Side chains at the interface of a minibinder and a DUF7668 protein

The target is a DUF7668 domain-containing protein from Oscillospiraceae, or possibly one domain of it: MHGYQIRTLIEKMYLIQRLIVEQNWDELKKTCKIACEVEEILYEINQYPGKITCCENINDFFDTLVLGDFDGFNIYATIDFWYDNEQSDLSMECYAEFYGRLLKSITLNKVHVF

The starting design is an 83-residue minibinder: GSKNYTEANKRFLRRLTRLAKKAIHPKPKGMYEKLIEKVESYGDSFSLETLESLRDYLKNEMKVPESAIQKQILAYRNFLLFQ

The site is rich in acidic side chains. From the binder's first helix, Arg11, Arg14 and Arg18 form salt bridges with the target's Asp60 and Asp63, while Lys21 and Lys22 pair with its Glu86. The binder's following loop and second helix meet the target's Gln47, Tyr48, Asp89 and Val113. Its fourth helix combines salt bridges to the target's Asp69 and Asp80 with nonpolar contacts to Ile6, Val66, Leu67 and Phe114.

All structures and binding effects here are computed, and none is measured. Each candidate mutates the current lead, initially the starting design, and is compared with it.

The first candidate has isoleucine in place of Lys22, and predicted affinity is far lower. The lysine pairs with the target's Glu86 and rests against Gln87 and Ser88. With isoleucine, the binder cannot be placed reliably. A branched hydrocarbon offers this acidic loop no charge partner, which probably explains the loss.

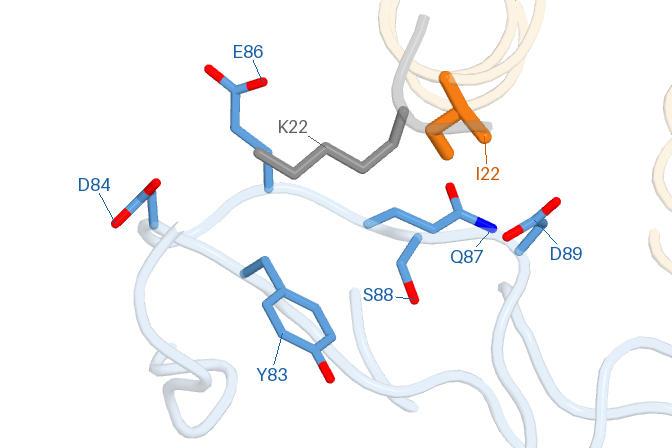
Isoleucine (orange) in place of Lys22 (gray), with target residues in blue, including Glu86, Gln87 and Ser88. Throughout, dashed lines are the polar contacts of just the one model drawn; the text follows the consensus of the predictions, so the two can differ.

Next come asparagine in place of Lys21, arginine in place of Tyr32 and glutamate in place of Ala75. This candidate is predicted to bind worse, and it sits differently on the target. Position 21 trades its salt bridge to the target's Glu86 for contact with Phe114. Position 32 loses its hydrogen bond to Asp89, and position 75 its faint contact with Val66. No single mutation can be blamed.

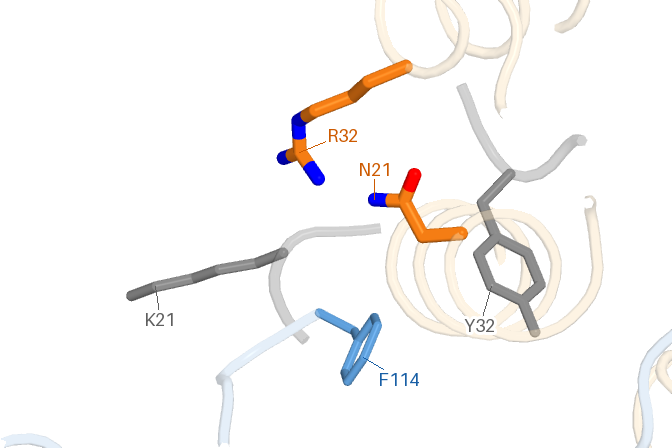
Asparagine in place of Lys21 and arginine in place of Tyr32, with the target's Phe114 and the earlier binder laid onto the new pose.

Aspartate in place of Lys21, alone, gives a poorer predicted binder. The salt bridge to the target's Glu86 disappears, as do those from the binder's Arg14 and Arg18 to the target's Asp60. Removing this positive charge seems to loosen the helix beyond the mutated position.

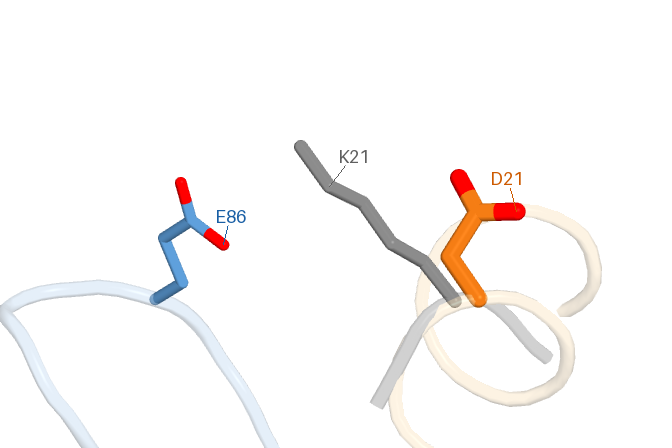
Aspartate in place of Lys21, shown with the target's Glu86.

With arginine in place of Lys22, predicted affinity is higher. Arginine keeps the lysine's contacts with the target's Glu86, Gln87 and Ser88, adds a salt bridge to Asp84 and lies against Tyr83. Its broad, flat guanidinium group can serve several partners at once, which likely suits this loop. The candidate becomes the current lead.

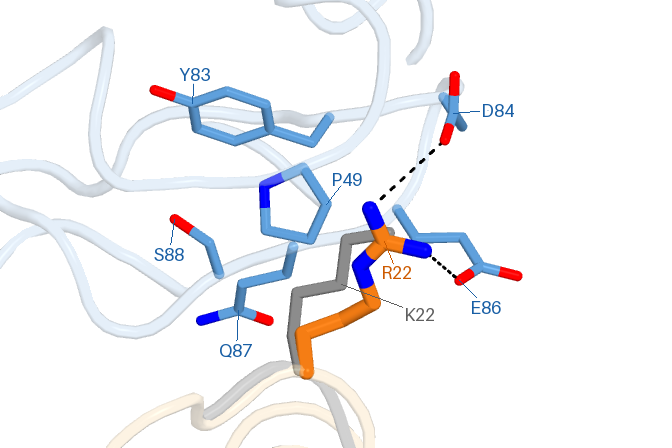
Arginine in place of Lys22, among target residues including Tyr83, Asp84 and Glu86.

Asparagine in place of Tyr32 brings a large predicted loss. Tyrosine both rests against the target's Asp89 and hydrogen-bonds to it, whereas the mutant has no dependable placement. Asparagine can donate hydrogen bonds too, but may be too short here.

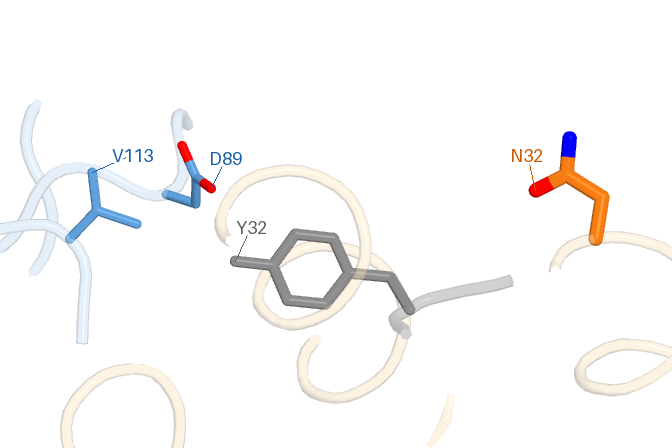
Asparagine in place of Tyr32, laid onto the earlier pose beside the target's Asp89 and Val113.

Glutamine in place of Tyr32 is also predicted to bind far worse. Nothing can be trusted about its position relative to the target's Asp89. A slightly longer amide does not rescue the design, suggesting that the ring's bulk and rigidity matter along with the hydrogen bond.

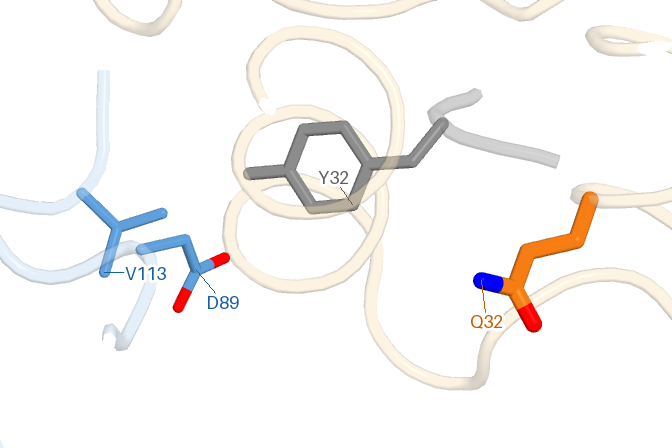
Glutamine in place of Tyr32, overlaid on the earlier pose with the target's Asp89 and Val113.

Another candidate combines lysine in place of Tyr32, leucine in place of Ser67 and valine in place of Phe82. It is a much poorer predicted binder, with an uncertain pose. The serine has no lasting target contact, but the rings do: tyrosine with Asp89, and phenylalanine with Ile6 and Leu67. Losing either could be costly, and their effects cannot be separated.

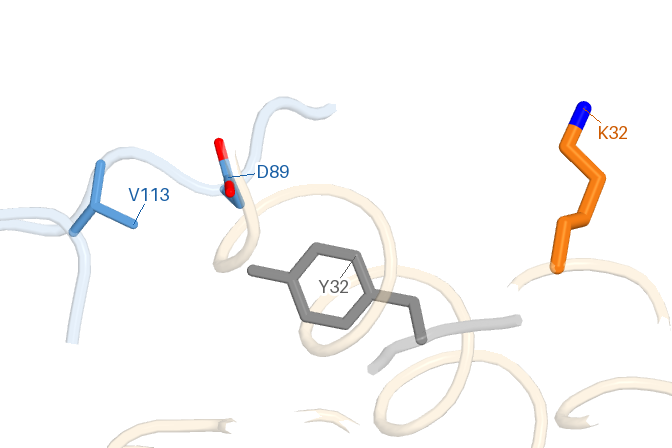
Lysine in place of Tyr32, set onto the earlier pose near the target's Asp89 and Val113.

Tyrosine in place of His25 yields a large predicted gain. The histidine, in the binder's loop, makes no consistent target contact, while tyrosine settles against the target's Val113. Covering this nonpolar side chain plausibly outweighs the contact that the binder's Arg22 loses with the target's Gln87. This is now the current lead, carrying Arg22 and Tyr25.

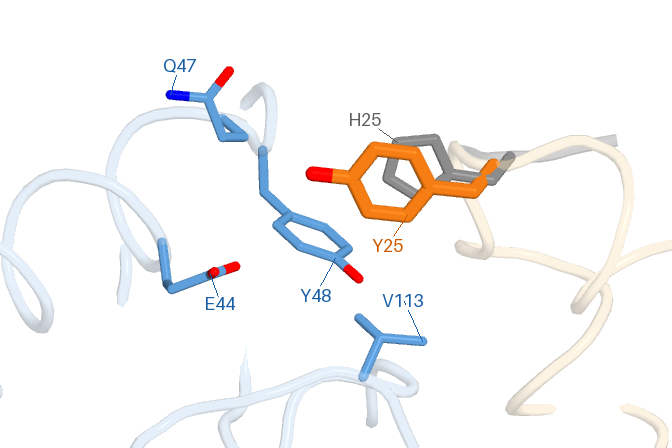
Tyrosine in place of His25, with the target's Glu44, Gln47, Tyr48 and Val113.

Arginine in place of Ile24, arginine in place of Lys34 and serine in place of Ala68 together give far lower predicted affinity. Arg24 keeps isoleucine's contacts with the target's Gln47 and Tyr48 and adds a salt bridge and a backbone hydrogen bond to Glu44. Position 68 goes from grazing the target's Phe114 to bonding with its backbone, and position 34 stays out of contact. However, the binder's Tyr25 and Pro28 both leave the target's Val113, and its Arg22 leaves Tyr83. The new polar bonds apparently fail to repay this lost packing, though the responsible mutation is unclear.

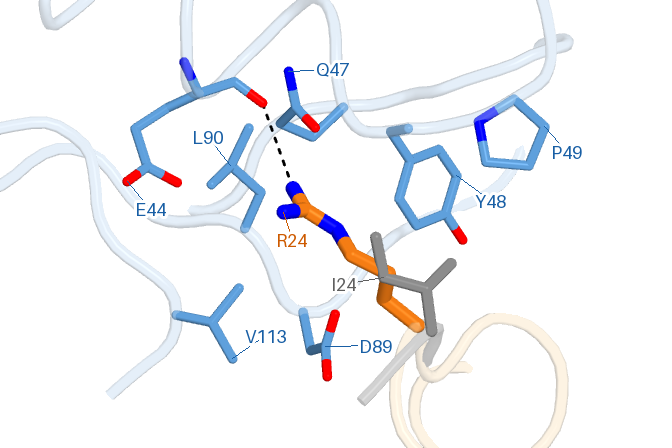
Arginine in place of Ile24, with target residues including Glu44, Gln47, Tyr48 and Val113.

Glycine in place of Asp56 leaves predicted binding about the same. Neither residue engages the target from this position in the third helix, so little effect is expected. The mutation is not kept.

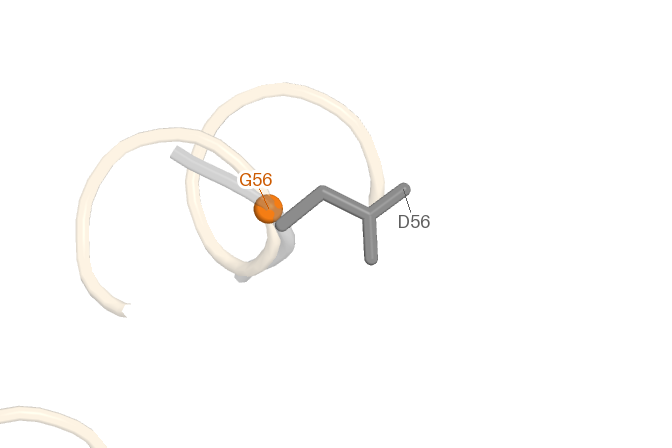
Glycine in place of Asp56, with no target residue near enough to be drawn.

With arginine in place of Tyr25, the design is predicted to bind far worse. Tyrosine's contact with the target's Val113 gives way to an unreliable pose. Although the site is acidic overall, this position faces a hydrocarbon side chain, probably a poor neighbor for a charge.

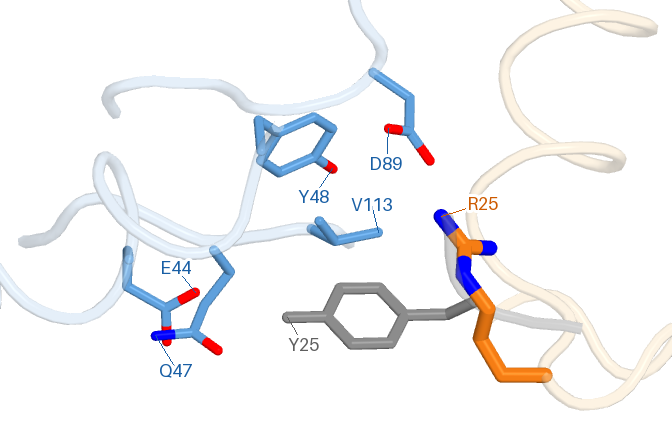
Arginine in place of Tyr25, laid onto the earlier pose with target residues including Tyr48 and Val113.

Glutamate in place of Leu19 causes a large predicted loss. Leucine nestles against the target's Gln87 and Asp89, but the mutant finds no convincing fit. A carboxylate here would lie near the target's Asp80 and Asp89, so repulsion is a likely cause.

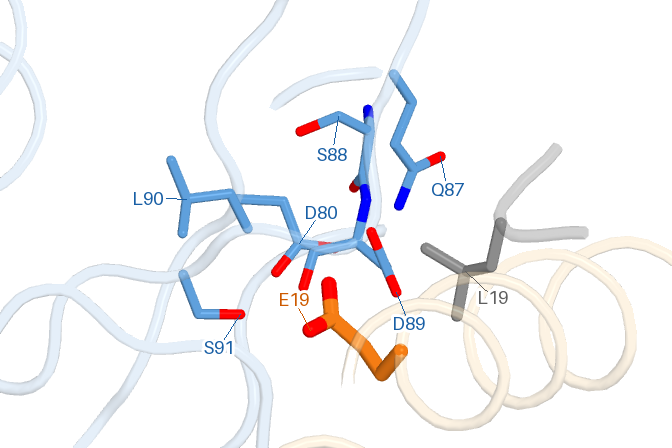
Glutamate in place of Leu19, overlaid on the earlier pose near target residues including Asp80, Gln87 and Asp89.

Tyrosine in place of Asn78 makes a much poorer predicted binder. Asparagine only brushes the target's Leu65, Val66 and Leu67, and with tyrosine the pose is in doubt. The ring may be too large for the space, but such faint contacts do not settle the cause.

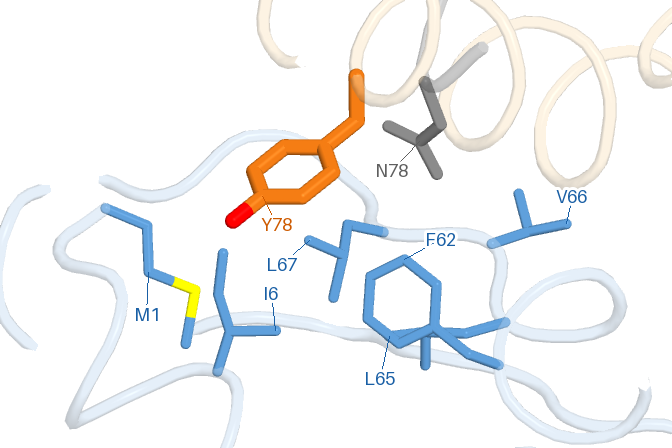
Tyrosine in place of Asn78, set onto the earlier pose beside target residues including Leu65, Val66 and Leu67.

For lysine in place of Ile24, predicted affinity is far lower. Isoleucine lies against the target's Gln47 and Tyr48, while the lysine mutant cannot be positioned with confidence. Taken with the arginine candidate, this suggests that a compact nonpolar group serves here better than a long, charged one.

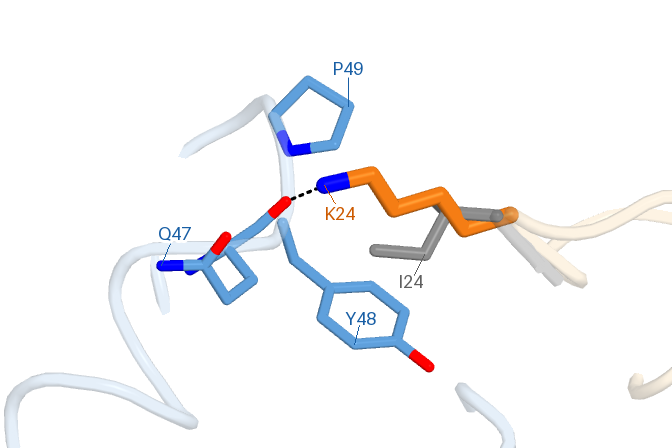
Lysine in place of Ile24, with the target's Gln47, Tyr48 and Pro49.

Tyrosine in place of Pro28, glutamate in place of Lys38 and tyrosine in place of Phe79 together bring a predicted gain. Tyr28 keeps proline's contact with the target's Val113 and adds a hydrogen bond to its backbone. Tyr79 bonds to the backbone of the target's Asp63, a residue that phenylalanine merely leans on. Position 38 has no regular contact before or after. The binder's Asn78 also gains a bond to the backbone of the target's Leu67. Added hydrogen bonds with Val113 still covered may explain the gain, but no one mutation can take the credit. All three enter the current lead.

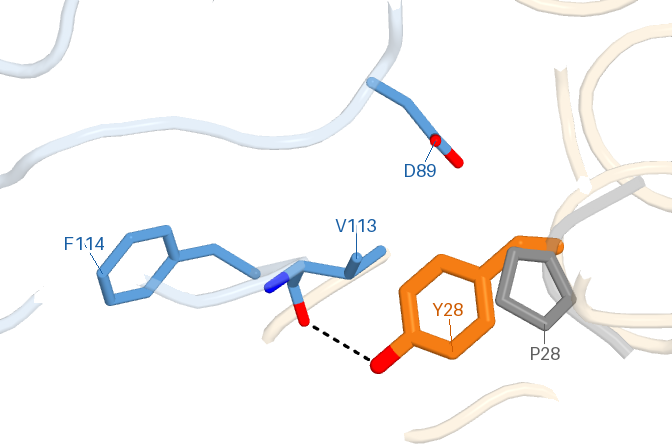
Tyrosine in place of Pro28, with the target's Asp89, Val113 and Phe114.

A candidate with leucine in place of Arg11, arginine in place of Leu19 and valine in place of Tyr25 is predicted to bind about as well. Position 11 gives up its salt bridge to the target's Asp63. Position 19 leaves Gln87, stays against Asp89, and gains a salt bridge to Asp80 and a bond to the Phe114 backbone. Valine, like tyrosine, touches the target's Val113. Meanwhile, the binder's Lys71 exchanges the target's Asp80 for contacts with Thr78 and the Phe114 backbone, and its Tyr28 loses the bond to Val113. Gains and losses may cancel, and these mutations are not kept.

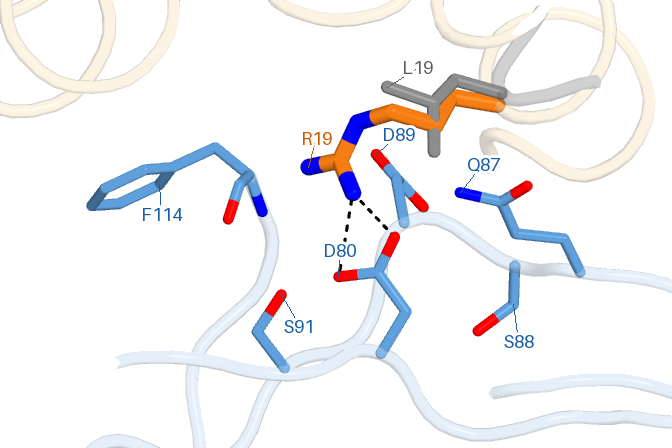
Arginine in place of Leu19, with target residues including Asp80, Asp89 and Phe114.

The best design overall carries Arg22, Tyr25, Tyr28, Glu38 and Tyr79. It has a confidently modelled interface and is predicted to bind far better than the start: GSKNYTEANKRFLRRLTRLAKRAIYPKYKGMYEKLIEEVESYGDSFSLETLESLRDYLKNEMKVPESAIQKQILAYRNYLLFQ

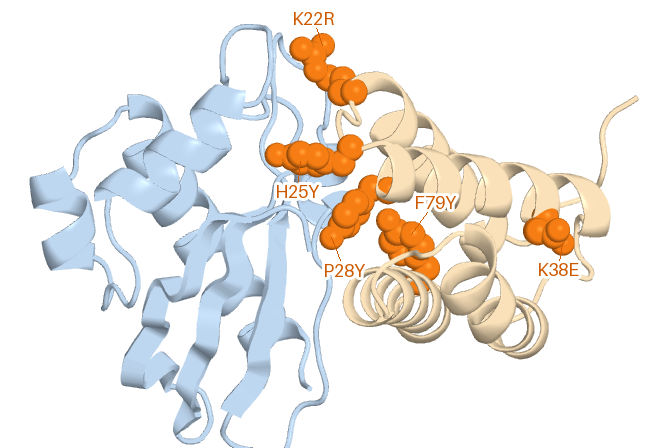
The whole final complex, with the target pale blue, the binder pale orange and side chains that differ from the start as orange spheres.

For this target, the predictions favor positive charge along the binder's first helix: lysine at 21 for the target's Glu86, and arginine at 22 for Asp84 and Glu86. Arginines at 11, 14 and 18 meet the target's Asp60 and Asp63, although the first can be replaced in one combination. Beyond that helix, they favor isoleucine at 24 against the target's Gln47 and Tyr48, tyrosine or perhaps valine at 25 against Val113, and tyrosine at 32 against Asp89. Tyrosines at 28 and 79 reach the target's backbone and are favored as part of a group. The modelled fourth helix also uses Lys71 and Arg77 for the target's Asp80 and Asp69, and Phe82 for Ile6 and Leu67.

The predictions argue against acidic residues at binder positions 19 and 21, removing the charge at 22, positive charges at 24 and 25, replacing the ring at 32 and a bulky ring at 78. Even on this acidic surface, they favor charge only where it meets a partner without disturbing the nonpolar packing.